Tuning an antibody Fv against a Spirosoma viral A-type inclusion protein

Target sequence: MKLTRNTLFSLSLLVAVSFACGSKKEDAKTEETATTADPVKQLEEQVMAQHDSSMNLMGDIAKLKKQVNAKAAGAATGKVLVDSLTTADDAMMNWMNQYNGDTLGKLDQAKALEYLNSQKKSIDAVQMRMKKSIADASQYVK

Starting heavy and light variable domains: VH: EVQLVESGGGLVQPGGSLRLSCAASGFTIYSSRMHWVRQAPGKGLEWVGWIFPDIGLSDYADSVKGRFTISADTSKNTAYLQMNSLRAEDTAVYYCARLDARSAYWGQGTLVTVSS VL: DIQMTQSPSSLSASVGDRVTITCRASQDVYKMLAWYQQKPGKAPKLLIYSASSLQSGVPSRFSGSGSGTDFTLTISSLQPEDFATYYCQQNFFSPRTFGQGTKVEIK

Computed backbone of the complex, before any changes:
């Protein structure tokens, strides 16, 4: 299975549709099974929440790259910080490229949870890398 | 239950200073992006700035940059907006907010009036 | 900085009307676009996040669409409680820019 930038954007769109379907199941929330018995949906929601919050950080990375370059004027410290920000951005793009929400419907519950737990750990690590690179660059430019 | 309570609004002369507080409960501001948004009487919403203590980042609208400073005291779970060199155009209701990618929580707002 | 332009700035409508409000970003903000409703004397209320996702507790007559630079909020059948001012906000770039607002008034 191969992910591309175009597939990744389609995957992000499918994730939004999945949350819309979750909203419809929310209309049936008078049924206890909808709120307590769907651990795959709950975990997928957590993974997508981390994806969305990490997208918020990509905008910060883009702005900080410009600010670091402007302050550093080519100095080595600035290059290290820009490289760290770039590596974090690439990690996020790589995570999005490899995530495959389409295959969740083809997996039994145990395999779906295993996949989502692995993806949750991966996106959490990516976000920590993004936050670290942002914090270091932020300290430099302030 | 998430709650945000602003305080510190009032009347101040042009060129004066004022400090607003935003007391948060039901979550920790350390791991949240905390925003200030203002609304002048009869006008639209204007984003003022934010602080994200976890990553040590803050940012400001051009209209307030250099005059306003956002800070956080995570031990008191409180964010602050320090407003210096106040101008008449800074007159507004000031909201603090936690604005996540998928949710939003707002305080009730506090009025700041800058008048001679 | 990103400019967010709403259209129209105001409109008059009757209960039952279909209302459409547009929002244009000066740069690509992907799907990182929120819609807020605000009534006089109240804090804004989030209606739509990520361009098209309906917030919990918001009636299904509200819907959002778009990506990139062009976004739309639709109210399929206007109700008396929907007379308010509506704001878009992009939350990809800093500053997190609001549109100037669209006031929806009873005709």
């Amino acid at each position: 299975m191969k992910l591309t930038r175009n597939t990744l954007f389609s995957l992000s769109l499918l994730v939004a549709v999945s949350f819309a379907c979750g909203s419809k199941k929310e209309d049936a929330k008078t049924e206890e099974t909808a709120t307590t018995a769907d651990p795959v949906k709950q975990l997928e929601e957590q993974v997508m929440a981390q994806h969305d919050s990490s997208m918020n950080l990509m905008g910060d990375i883009a702005k900080l790259k410009k600010q670091v370059n402007a302050k550093a004027a080519g100095a080595a410290t600035g290059k290290v910080l820009v490289d760290s920000l770039t590596t974090a951005d690439d990690a996020m793009m790589n995570w999005m490229n490899q995530y495959n929400g389409d295959t969740l419907g083809k997996l039994d519950q145990a395999k779906a949870l295993e996949y989502l737990n692995s993806q949750k750990k991966s996106i959490d690590a990516v976000q920590m890398r993004m936050k670290k690179s942002i914090a270091d660059a932020s300290q430099y430019v302030k | 239950e998430v709650q945000l309570v602003e305080s510190g609004g009032g009347l101040v002369q042009p060129g004066g200073s004022l400090r607003l507080s935003c007391a948060a409960s039901g979550f920790t501001i350390y791991s949240s992006r905390m925003h200030w948004v203002r609304q002048a009487p009869g006008k639209g919403l204007e984003w003022v700035g934010w602080i994200f203590p976890d990553i040590g980042l803050s940012d400001y609208a051009d209209s307030v940059k250099g005059r306003f400073t956002i800070s956080a005291d995570t031990s008191k779970n409180t964010a602050y907006l320090q407003m210096n060199s106040l101008r008449a155009e800074d007159t507004a209701v000031y909201y603090c907010a936690r604005l996540d990618a998928r949710s939003a929580y707002w305080g009730q707002g506090t009025l700041v009036t800058v008048s001679s | 900085d990103i400019q967010m332009t709403q259209s129209p700035s105001s409109l008059s409508a009757s209960v039952g009307d279909r209302v459409t409000i547009t929002c244009r970003a000066s740069q690509d903000v992907y799907k990182m676009l929120a819609w807020y409703q605000q009534k006089p004397g109240k804090a804004p209320k989030l209606l739509i996040y990520s361009a098209s996702s309906l917030q919990s507790g918001v009636p299904s007559r509200f819907s959002g669409s778009g990506s990139g630079t062009d976004f739309t909020l639709t109210i399929s059948s206007l109700q008396p409680e929907d007379f308010a001012t509506y704001y878009c906000q992009q939350n990809f770039f800093s500053p997190r820019t609001f549109g100037q607002g669209t006031k929806v008034e009873i005709k």

Residues are numbered sequentially along each chain, without an antibody numbering scheme. All structures and binding effects here were computed, so read each as a prediction rather than a measurement.

The site was helical and rich in charge. Heavy Arg33, Asp54 and Asp59 formed salt bridges with target Asp60, Lys131 and Lys63, respectively, while heavy Arg102 paired with target Glu45 and Asp52. Light Met32 and Phe92 rested against the stretch around target Met55 and Met58. Each design was compared with the parent sequence, meaning the best so far.

Heavy R33W with light F92Y was predicted to impair binding severely. No reliable pose emerged. Tryptophan could not reproduce the salt bridge from Arg33 to target Asp60, and tyrosine added a hydroxyl to a ring lying against target Met58 and Gly59. Either could have been responsible.

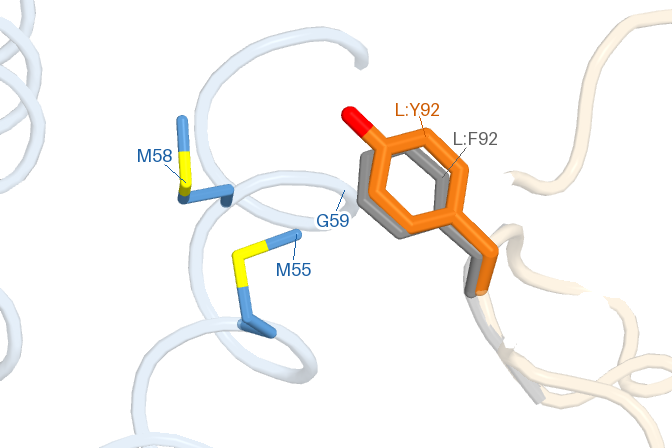
Light F92Y overlaid on the parent pose near target Met55, Met58 and Gly59, with the old side chain gray, the new one orange and target residues blue. The close-ups each come from a single predicted structure, whose polar contacts are dashed; the text follows the consensus of the predictions, so the two can differ.

When light F92L and S94V were introduced, predicted binding declined. The pose became uncertain. Leucine offered target Met58 less surface than the ring had, and valine put a branched, nonpolar group where the backbone of Ser94 had hydrogen-bonded to target Lys63.

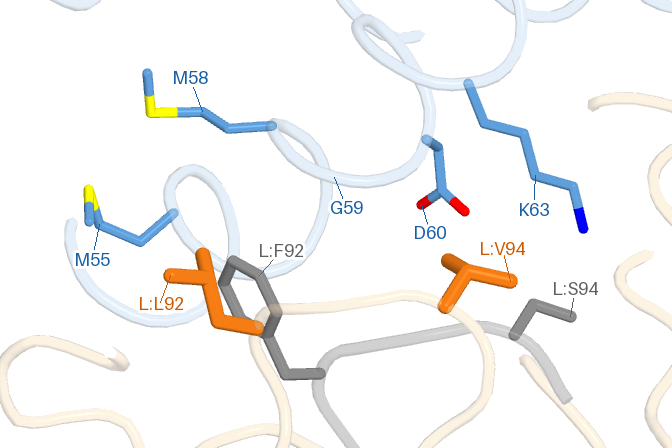
Light F92L and S94V with target Met55, Met58, Gly59, Asp60 and Lys63.

Once light S56R was made, the binder was expected to grip about as tightly as before. The pose shifted, but neither residue made steady contact with the target. The starting sequence remained the parent.

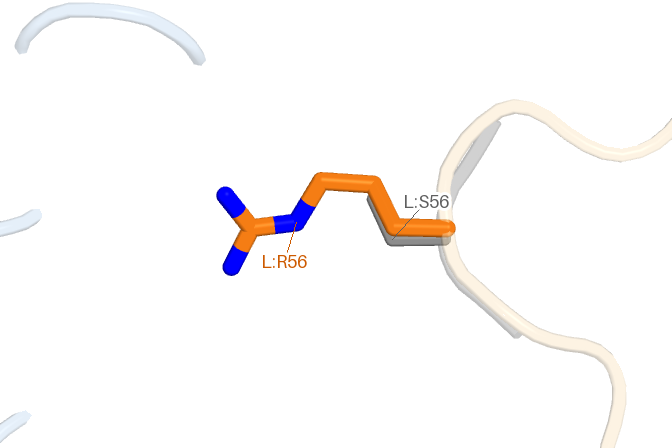
Light S56R, with the parent overlaid on the new pose and no target residue close enough to draw.

With heavy R33N and D54S, the binder appeared in the model to bind far less tightly. It had no dependable pose. Short, neutral side chains replaced the partners of target Asp60 and Lys131, suggesting that at least one of those salt bridges mattered.

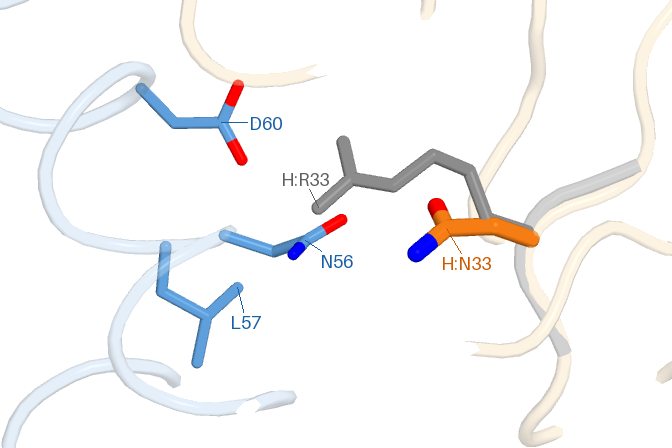
Heavy R33N overlaid on the parent pose near target Asn56, Leu57 and Asp60.

Carrying heavy F52L and light P95S, the design was predicted to be a much stronger binder. It became the parent sequence. Phe52 had lain against target Lys131, whereas Leu52 only grazed target Leu57, and Ser95 lost the proline's faint contact with target Lys63.

The pose shifted, bringing heavy Arg102 against target Met48, light Lys31 against Val17, and light Phe92 against Met55 and away from Gly59. Light Ser94 lost its bond to target Lys63. A smaller side chain and a more flexible loop may have let the Fv settle better, though neither replacement was tested alone.

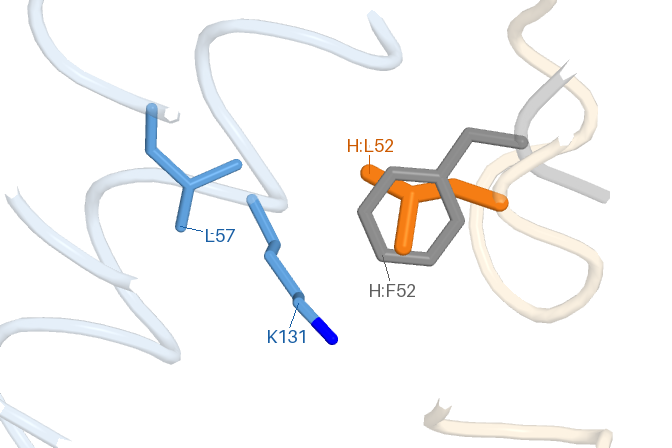
Heavy F52L with target Leu57 and Lys131.

Heavy I55Y sharply impaired predicted binding. Ile55 had nestled against target Lys131, Ile134 and Ala135, and with tyrosine no convincing pose was found. The larger ring probably did not fit a surface suited to a compact hydrophobic side chain.

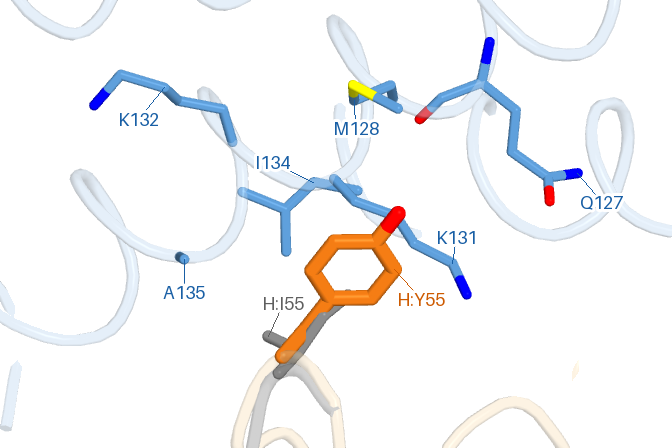
Heavy I55Y overlaid on the parent pose near target Lys131, Ile134 and Ala135.

When heavy L52I was introduced, computed binding held steady. Both isomers merely brushed target Leu57. A shifted pose added hydrogen bonds from the backbone of heavy Ser31 to target Lys131 and from light Tyr49 to target Glu45, without a net benefit, so Leu52 stayed.

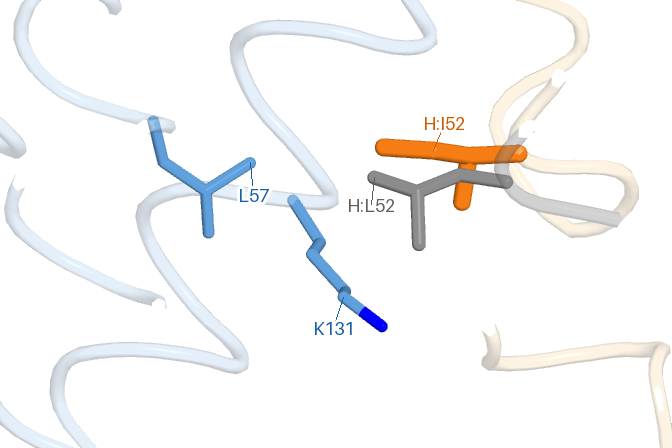
Heavy L52I with target Leu57 and Lys131.

Once light R96G was made, the predicted grip was much looser. Arg96 had hydrogen-bonded to target Asn56, which glycine could not reach. As the pose moved, heavy Arg102 lost its salt bridge to target Glu45 and light Lys31 left target Val17. Arg96 therefore seemed to help position the whole Fv.

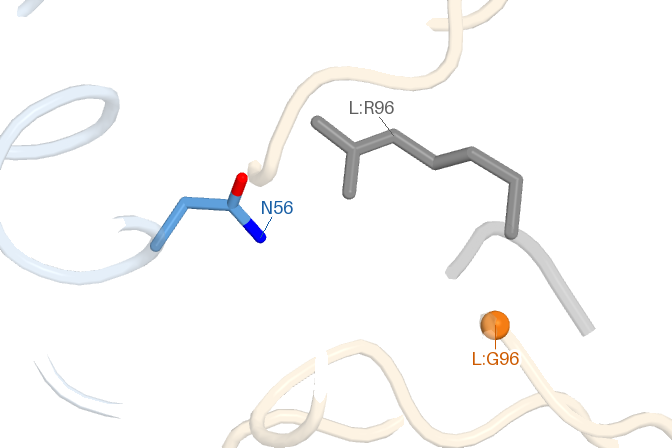
Light R96G with target Asn56.

With heavy D59K and light F92I, modelled binding was far weaker. The pose was unresolved. Lysine put a positive charge opposite target Lys63, where Asp59 had formed a salt bridge. Isoleucine removed a ring that had touched target Phe9 and Met55, at a position whose backbone bonded to Asn56.

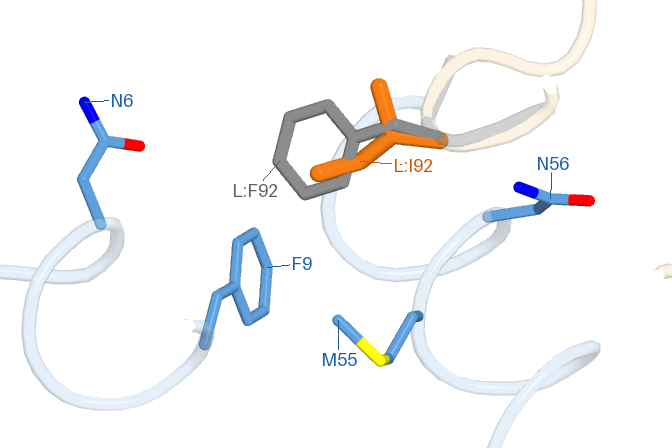
Light F92I overlaid on the parent pose near target Asn6, Phe9, Met55 and Asn56.

Carrying heavy L57P and light F92R, the design was expected to be a much weaker binder. It could not be placed with confidence. Leu57 had only skimmed target Ile134 and Ser138, but proline may have distorted its loop. Arginine brought a charge to the nonpolar contact with target Phe9 and Met55.

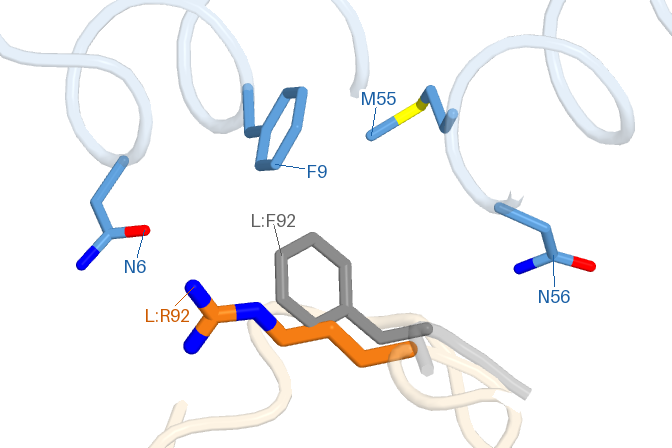
Light F92R overlaid on the parent pose near target Asn6, Phe9, Met55 and Asn56.

Heavy S31F with D59E greatly reduced predicted binding. Glu59 kept the salt bridge to target Lys63, while Phe31 lost the serine's slight contact with target Lys131. The pose shifted, separating heavy Arg102 from target Glu45 and light Lys31 from target Val17. Either the bulky ring or the longer acid may have displaced the Fv.

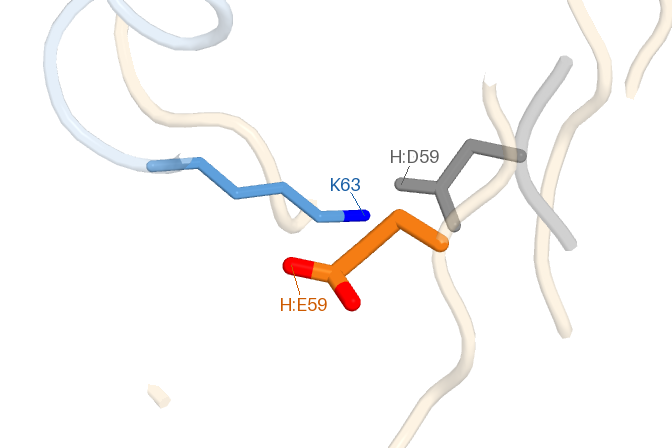
Heavy D59E with target Lys63.

When light F92L and S94Y were introduced, computed binding fell steeply. No trustworthy pose remained. In this parent, Ser94 hydrogen-bonded to target Asp60 and the backbone of Asn56, a close approach that tyrosine probably could not match. Target Phe9 and Met55 also lost their aromatic partner.

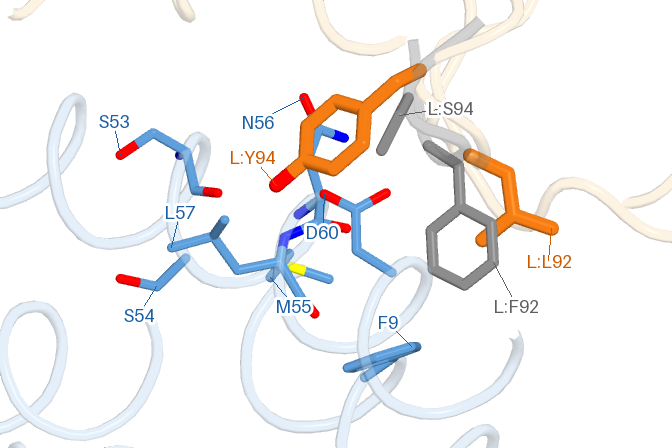
Light S94Y and F92L overlaid on the parent pose near target Phe9, Met55, Asn56 and Asp60.

Once heavy R102I and light Y30F were made, the binder was predicted to grip far more loosely. Arg102 had paired with target Glu45 and Asp52 and leaned on Met48, but isoleucine only grazed Asp52. In a shifted pose, light residue 30 moved from target Phe9, Ser10 and Leu13 to Met55 and Met93. New contacts from heavy Ile55 to target Ser138 and light Ser94 to target Gly59 evidently did not compensate.

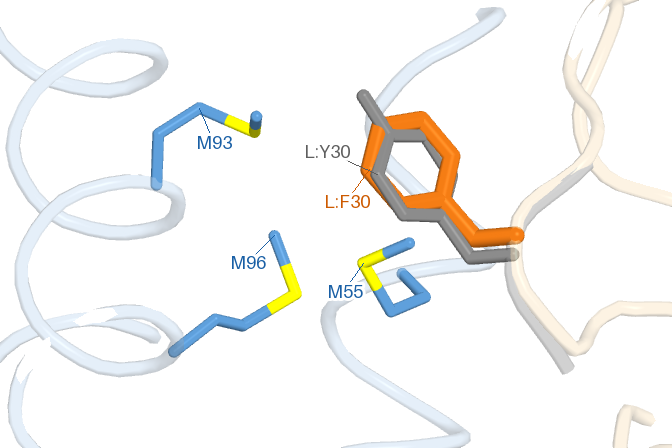
Light Y30F, with the parent overlaid on the new pose, near target Met55, Met93 and Met96.

With heavy S31D, the binder appeared in the model to bind more tightly. This design became the parent sequence. Like serine, aspartate made only marginal contact with target Lys131, and light Lys31 lost target Val17, so the contacts did not explain the gain. Longer-range attraction between the acid and Lys131 is one possibility.

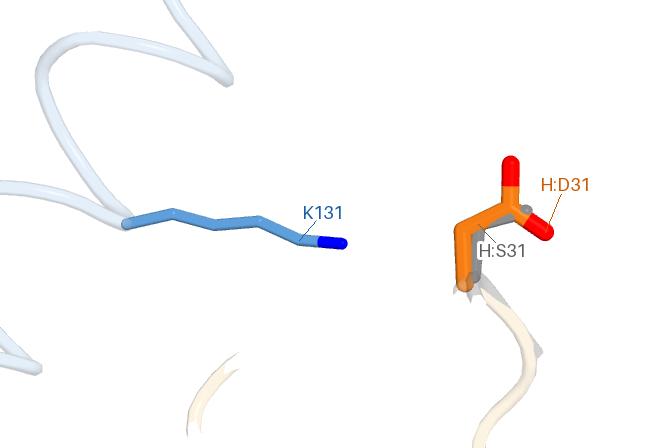
Heavy S31D with target Lys131.

Carrying light S53Q, the design was predicted to be a weaker binder than its parent. The pose shifted, but neither residue touched the target consistently, leaving the cause unclear.

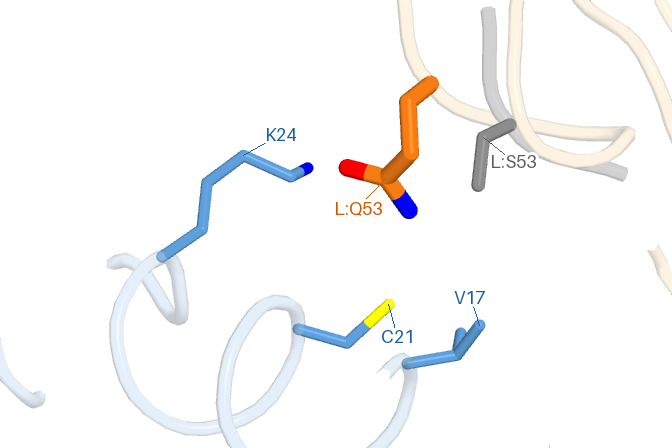
Light S53Q with target Val17, Cys21 and Lys24.

Heavy R102K with light S56H badly impaired predicted binding. The model found no secure pose. Light Ser56 had made no steady contact and had earlier tolerated arginine, which casts suspicion on R102K. Lysine kept the charge but lacked the broad guanidinium group that had engaged target Glu45 and Asp52.

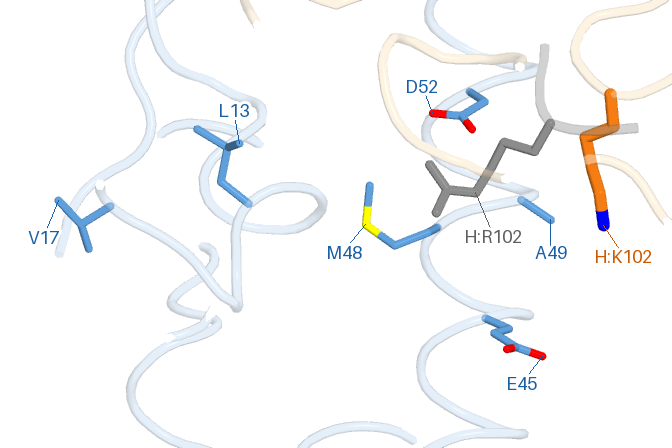
Heavy R102K with target residues including Glu45, Met48, Ala49 and Asp52.

When heavy R102L and light M32I were introduced, modelled binding dropped sharply. Leu102 lay against target Asp52 and Met55 and kept a backbone hydrogen bond to Asp52, but could form no salt bridges. Light residue 32 moved from target Asp52 and Met55 to Phe9. The shifted pose also cost the contacts of heavy Trp50 with target Asp60, light Asn91 with Asn56, and light Phe92 with Met55.

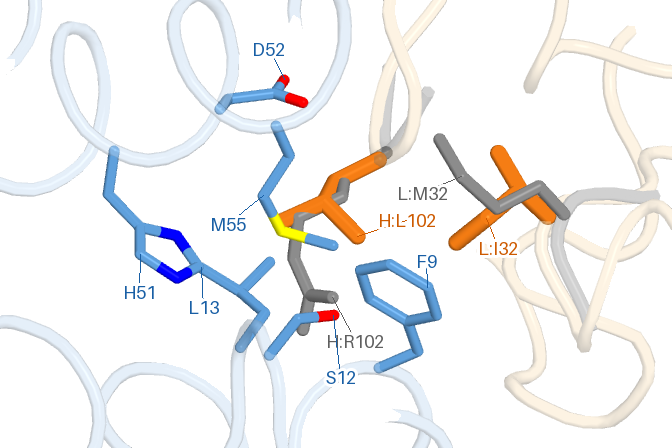
Heavy R102L and light M32I, with the parent overlaid on the new pose, near target Phe9, Asp52 and Met55.

The best design carried heavy S31D, heavy F52L and light P95S. It had a confidently modelled interface and was predicted to bind far better than the starting Fv.

Final sequences: VH: EVQLVESGGGLVQPGGSLRLSCAASGFTIYDSRMHWVRQAPGKGLEWVGWILPDIGLSDYADSVKGRFTISADTSKNTAYLQMNSLRAEDTAVYYCARLDARSAYWGQGTLVTVSS VL: DIQMTQSPSSLSASVGDRVTITCRASQDVYKMLAWYQQKPGKAPKLLIYSASSLQSGVPSRFSGSGSGTDFTLTISSLQPEDFATYYCQQNFFSSRTFGQGTKVEIK

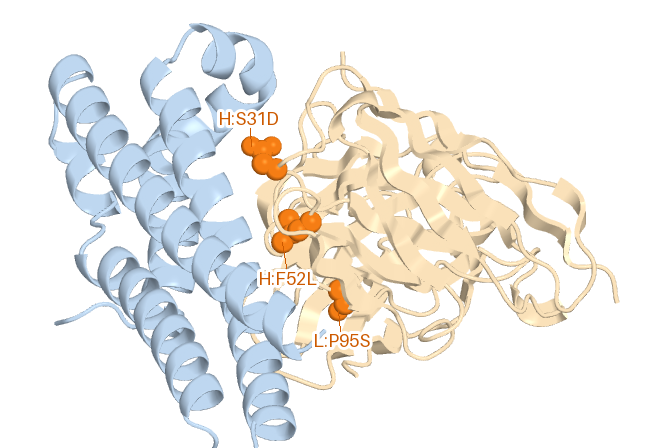
The final complex, with the target pale blue, the binder pale orange and side chains that differ from the start as orange spheres.

For this target, the predictions favored complementary charges: arginine at heavy 102 for target Glu45 and Asp52, arginine at heavy 33 for Asp60, and aspartates at heavy 54 and 59 for Lys131 and Lys63. They also favored aspartate at heavy 31, compact isoleucine at heavy 55, and leucine or isoleucine at heavy 52 alongside serine at light 95. On the light chain, the preferred arrangement placed Met32 and aromatic Phe92 against target Met55, while Arg96, small polar Ser94 and the backbones of Asn91 and Phe92 hydrogen-bonded to target Asn56.

The clearest things to avoid, by prediction, were tyrosine at heavy 55, glycine at light 96 and, less severely, glutamine at light 53. Every design that replaced a salt-bridging residue, light Phe92 or light Ser94 also fared worse, although those replacements always came in pairs, leaving their individual costs uncertain.